Tuning a minibinder against RimM

The target is the bacterial ribosome maturation factor RimM: MTDRILIARIGAPHGVKGEVRLFAFGEDPLALKRYPLTDESGARRFKVQSLRAAKDHFVARLEGIADRNAAEALTNTDLFVPRDALPAAEDEDTFYHADLMGLRVEDQSGALLGTVLAMHDFGAGDVLEYTPEGGGRTLLLPFTKAAVPVVDVPGGRIVVVPDTNPDETPPEDADQA

The starting design is a 64-residue minibinder: SKIDEVFDLVEKKVKDKKSLKFLRRLRKFYKENPPDMNAEELLKMVIRNLKHYQKYLQPSKWPQ

Backbone model:
Amino acid sequence: MTDRILIARIGAPHGVKGEVRLFAFGEDPLALKRYPLTDESGARRFKVQSLRAAKDHFVARLEGIADRNAAEALTNTDLFVPRDALPAAEDEDTFYHADLMGLRVEDQSGALLGTVLAMHDFGAGDVLEYTPEGGGRTLLLPFTKAAVPVVDVPGGRIVVVPDTNPDETPPEDADQA
Amino acid sequence: SKIDEVFDLVEKKVKDKKSLKFLRRLRKFYKENPPDMNAEELLKMVIRNLKHYQKYLQPSKWPQ
């Protein structure tokens, strides 16, 4: 389990005044301006002062990096953010997989059912997988408001509707049908 | 190119549209910023980057 999440990678210098090209691993690159960025060890800190989309990449100005030689020294540097500092997605109905992993799974009465293990995309929509309280086989249910009426990331929990989920997860063998 | 060959191999094994979009963005970046790696090292790095994206950074929509 990593305490830091790879969120960006610095590419070649852009111009002569210290800007760099940047690859953003996540889907909201503008949030990089708010992150407490570090190298992998956490020893070196970085701050994105400005970030703009270019046609095929991003261009960033980093605090303290004012010329091409300084920018060139950063080429291929990986940038990390602490896991708990990963910002929420812009859309309130969108969640990063990291935000959901480890959340408490409750029924509608608040009773503990298990813990979120993973999110999957099997091509027909996202599927939540959780480990039931007490162990055993993991359970799958569609990640929809009908099956998962509450997602409370700050509160550390989700609520699921148990009667709609695990015994109705076809197909067992689509290729043979 | 070596970069294109590696990404073609990885893309053949990927089914979901979000991961394919991620790989295409990453391919573009490595073509502009070629790492000093042989094809085997590059393949391992691309797979590691993809698995990291899929595990942590891929978004899920919560529709009605």

The site has two main parts. The binder's second and third helices lie against the target's N-terminal strands, around Ile5, Arg9, Phe23 and Phe25. The binder's tail pairs with the target strand at Phe95, setting binder Trp62 among target Phe143, Pro149 and Val151. Every structure and effect described here comes from computer prediction, not measurement. Each round is compared with the best design so far, the reference.

We begin with S60T, in the binder's short strand. Ser60 pairs with the backbone of target Phe95, hydrogen bonds to His97 and touches Asp126 and Phe143. The substitution is predicted to be beneficial and enters the reference. The pose shifts, and threonine keeps the pairing, packs against Phe95 and His97, and hydrogen bonds to Asp126. Its branched side chain probably suits a strand and fills the space better.

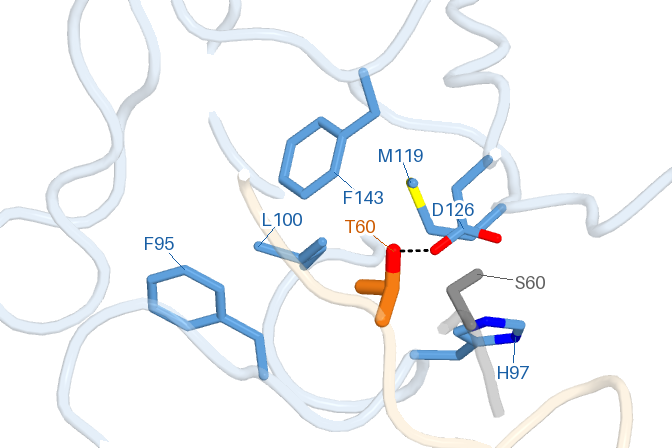
S60T beside target Phe95, His97, Asp126 and Phe143, with the old side chain gray, the new one orange and target residues blue. The close-ups each come from a single predicted structure, whose polar contacts are dashed; a bond that most other predictions lack is treated as absent in the text.

Next is Y56F, in the third helix, where the tyrosine contacts target Ala98 and Met101. Predicted affinity is higher, so we keep it. The binder shifts again, and phenylalanine lies against target Ile5, Arg83 and Ala98. The gain may owe more to this repositioning than to losing the hydroxyl.

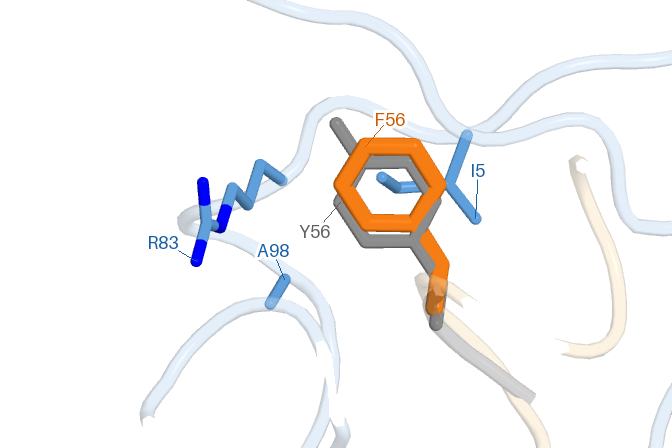
Y56F near target Ile5, Arg83 and Ala98, with the old binder overlaid on the new pose.

Q58S shortens a loop residue that only grazes target Phe95, Tyr96 and His97. Predicted binding is weaker, and glutamine stays. Serine just brushes His97, and binder Lys55 loses its packing on target Ala98, but such small changes offer little explanation.

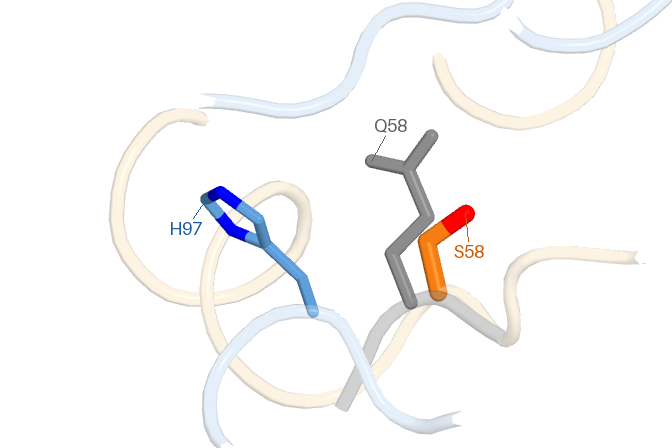
Q58S beside target His97.

Now consider K55L+P59K. Binder Lys55 rests on target Ala98, while Pro59 hardly engages the target strand beside it. Together they are predicted to be beneficial, and both are carried forward. Leucine adds packing on target Met101, and the new lysine lies along Thr94 and Tyr96 and forms a salt bridge with Glu90. Either the extra nonpolar contact or the charge pairing could be responsible.

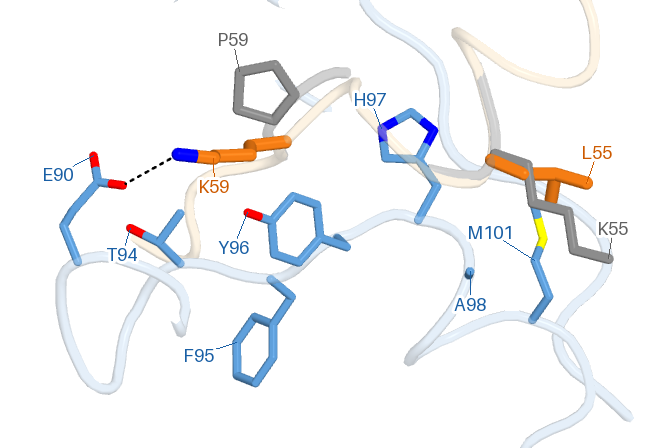
K55L+P59K among target Glu90, Thr94, Tyr96, Ala98 and Met101.

Q54S+F56M changes the third helix. The backbone of Gln54 hydrogen bonds to target His97, and Phe56 touches Thr2, Ile5, Arg83 and Ala98. Predicted affinity is lower, and the pair is dropped. Serine loses the hydrogen bond, and methionine packs only on Ile5. A flexible chain may cover this patch less well than a ring, though we cannot separate the two effects.

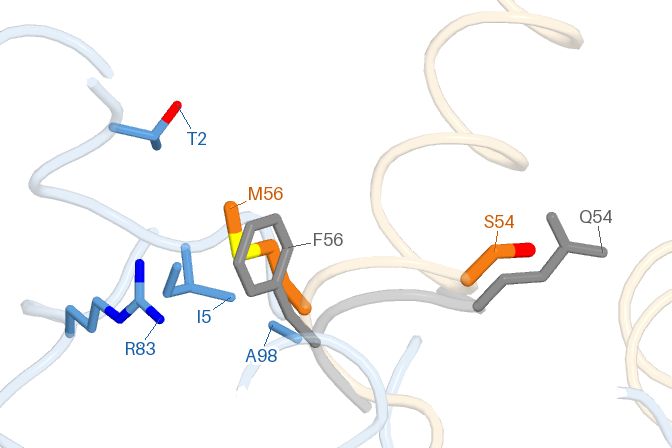
Q54S+F56M, with target Thr2, Ile5, Arg83 and Ala98.

L57F enlarges a side chain that sits against target Ile5, Ile7, Phe25 and Gly26. The change is predicted to be neutral, so leucine remains. The ring keeps those contacts except Ile5, suggesting that this hydrophobic patch accepts extra bulk without rewarding it.

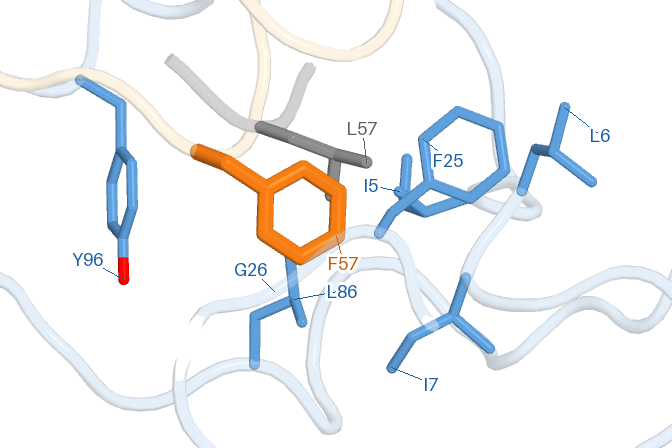
L57F near target Ile5, Ile7, Phe25 and Gly26.

In the second helix we have R25L+E32H. Binder Arg25 packs on target Phe23 and hydrogen bonds to the Ala24 backbone. Binder Glu32 hydrogen bonds with target Arg21 and His57 but sits near the like-charged Asp56. Here predicted binding is weaker, and neither is kept. Leucine retains only the Phe23 contact, and histidine scarcely reaches the target. The lost hydrogen bonds may outweigh any relief of repulsion.

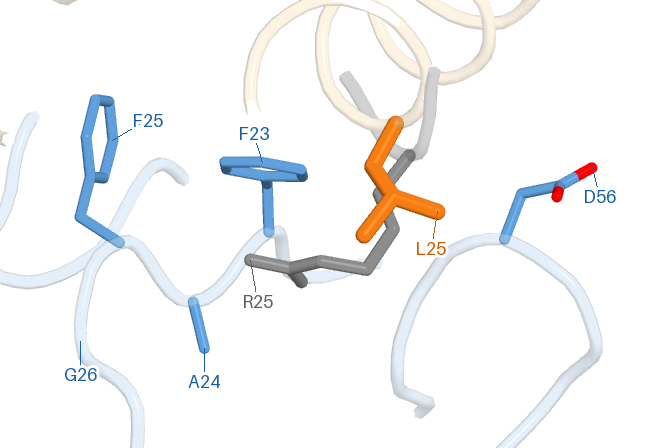
R25L beside target Phe23, Ala24 and Phe25.

F29L alters the same helix, where Phe29 nestles against target Gly11, Arg21, Leu22, Phe23 and His57. This is predicted to be strongly deleterious, and the reference stands. In a rearranged complex, leucine touches Arg9, Phe23 and Phe25, while binder residues 15 to 17 lose contacts with target Asp121 and Phe122. The broad ring probably seats the whole helix, helped by glycine's lack of a side chain.

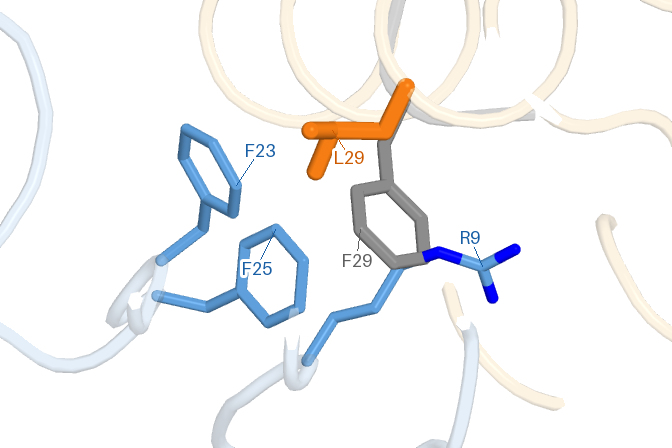
F29L with target Arg9, Phe23 and Phe25, the old binder overlaid on the new pose.

F56Y returns the hydroxyl to the ring lying on target Thr2, Ile5, Arg83 and Ala98. Predicted affinity is essentially unchanged, and phenylalanine stays. Tyrosine makes the same contacts, so in this pose the ring seems to matter and the hydroxyl does not.

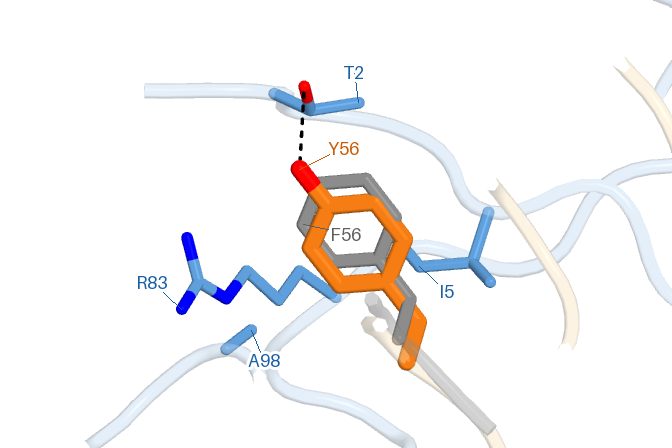
F56Y against target Thr2, Ile5, Arg83 and Ala98.

With H52N we turn to a third-helix histidine that touches target Ile5 and Leu6 and hydrogen bonds to the Leu6 backbone. Predicted binding is stronger, giving a new reference. Asparagine keeps the hydrogen bond but leaves Ile5, and binder Met45 gains contact with target Arg9. A smaller polar group may fit this strand edge more easily, although the contacts do not settle it.

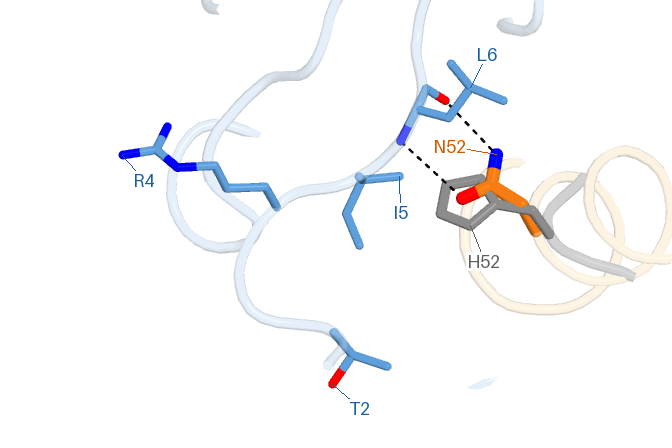
H52N beside target Arg4, Ile5 and Leu6.

The next round combines D16N+Q54Y+Q58S. Binder Asp16, in a loop, touches target Asp121 and hydrogen bonds to its backbone, while Gln54 and Gln58 both bond to target His97 through their backbones. The combination is predicted to be beneficial, and all three are adopted. Those hydrogen bonds survive, and Asn16 adds one to target Asp175. Tyr54 packs on target His97, Asp175 and Gln176, and hydrogen bonds to Gln176 and the Met119 backbone. Removing a negative charge and adding a long polar ring plausibly help engage the target's acidic tail. No single substitution can take the credit, and Q58S alone was predicted to be deleterious earlier.

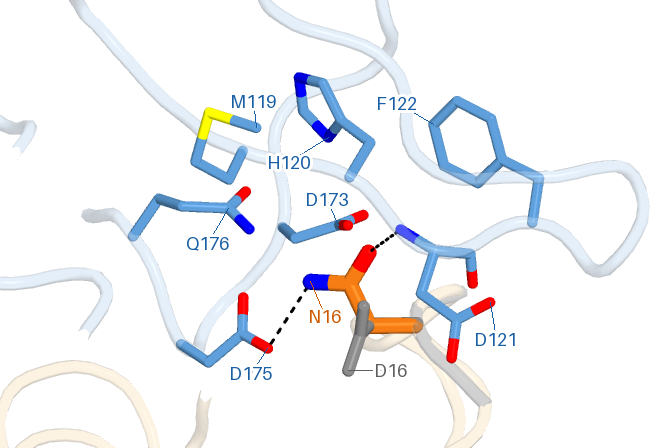
D16N near target Asp121, Phe122, Asp173 and Asp175.

K15Y replaces a loop lysine that touches target Phe122 and Asp173. The predicted effect is neutral, and lysine is retained. Tyrosine packs on Phe122 and Ala174, but neighboring Asn16 loses its hydrogen bonds to the target, perhaps cancelling any gain.

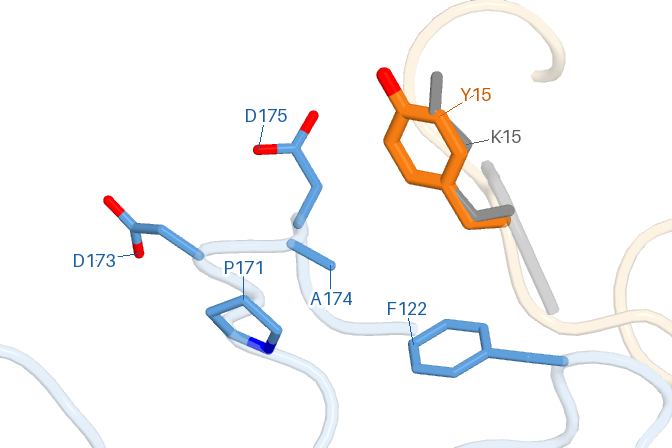
K15Y near target Phe122, Asp173 and Ala174.

P35R lies in the loop after the second helix, where proline makes only glancing contact with target Arg9 and Asn76. Predicted affinity is far lower, and we discard it. Arginine forms salt bridges with target Glu40 and Asp78, but the pose changes, and binder Lys17 and Phe22 lose packing on target Phe122 and Phe23, respectively. The proline may hold the loop in shape, or the new charge may pull the binder out of position.

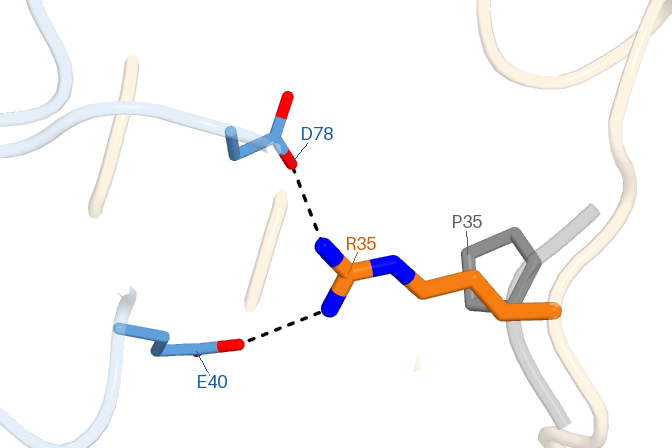
P35R with target Glu40 and Asp78, the old binder overlaid on the new pose.

Then comes N49D+S58A+K59P. Binder Asn49 touches target Phe25, Ser58 pairs with the His97 backbone, and Lys59 lies along the target strand and bridges to Glu90. The set is predicted to be deleterious and is not kept. Aspartate gains a salt bridge to target Arg9, but alanine loses the backbone pairing and proline gives up Glu90 and Phe95. A loosened strand is a plausible cause, though no change is tested alone.

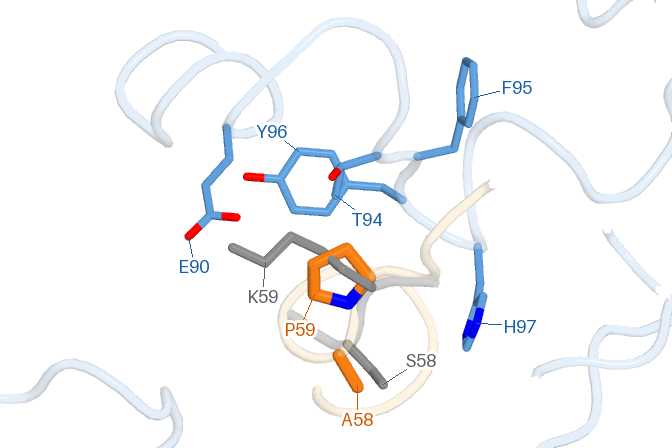
S58A+K59P along target Glu90 and Thr94 to His97.

K61Y changes a strand lysine that only skims target Asp93, Thr94, Asp126 and Phe143. Predicted binding is about the same, so the reference holds. Tyrosine packs on Asp93 and its backbone hydrogen bonds to Asp126, but some contacts with the target's tail disappear, possibly offsetting this.

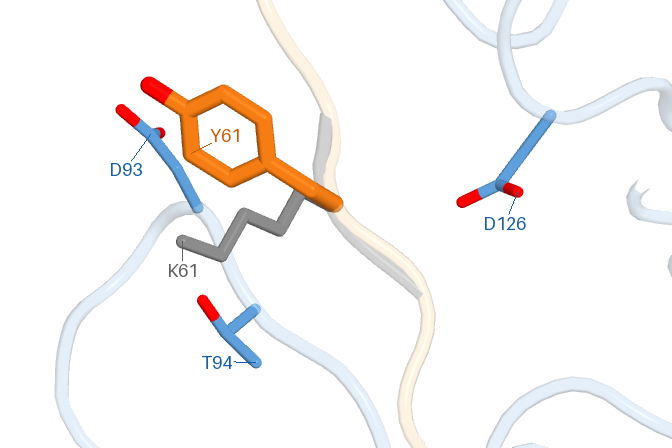
K61Y beside target Asp93, Thr94 and Asp126.

The best design overall carries D16N+H52N+Q54Y+K55L+Y56F+Q58S+P59K+S60T. Its modelled interface is confident, and its predicted binding is much stronger than at the start.

Its sequence is: SKIDEVFDLVEKKVKNKKSLKFLRRLRKFYKENPPDMNAEELLKMVIRNLKNYYLFLSKTKWPQ

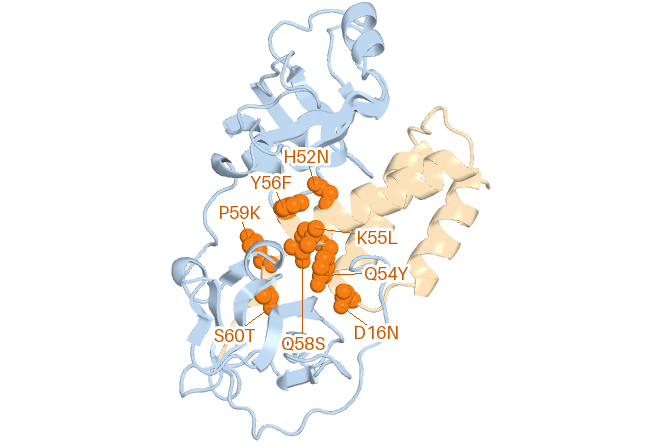
The final complex, with the target pale blue, the binder pale orange and side chains that differ from the start as orange spheres.

So what does RimM want from a binder? The predictions favor phenylalanine at binder position 29 against target Gly11 and Phe23, an aromatic ring at 56 beside target Ile5, and leucine or phenylalanine at 57. They favor a tail paired with the target strand, with threonine at 60, and a small hydrogen-bonding residue at 52 for the target Leu6 backbone. Binder Trp62 makes extensive hydrophobic contacts, though it is never varied. Support for binder Leu55 with Lys59, and for Asn16 with Tyr54 facing the target's acidic tail, comes only from combined changes.

The predictions argue against trading binder Phe29 for leucine, replacing Pro35 with arginine, or giving up the hydrogen bonds of Arg25 and Glu32 together. Extra rings at binder positions 15 and 61 bring no predicted gain, and a new salt bridge appears to be worth little if the established contacts are lost along the way.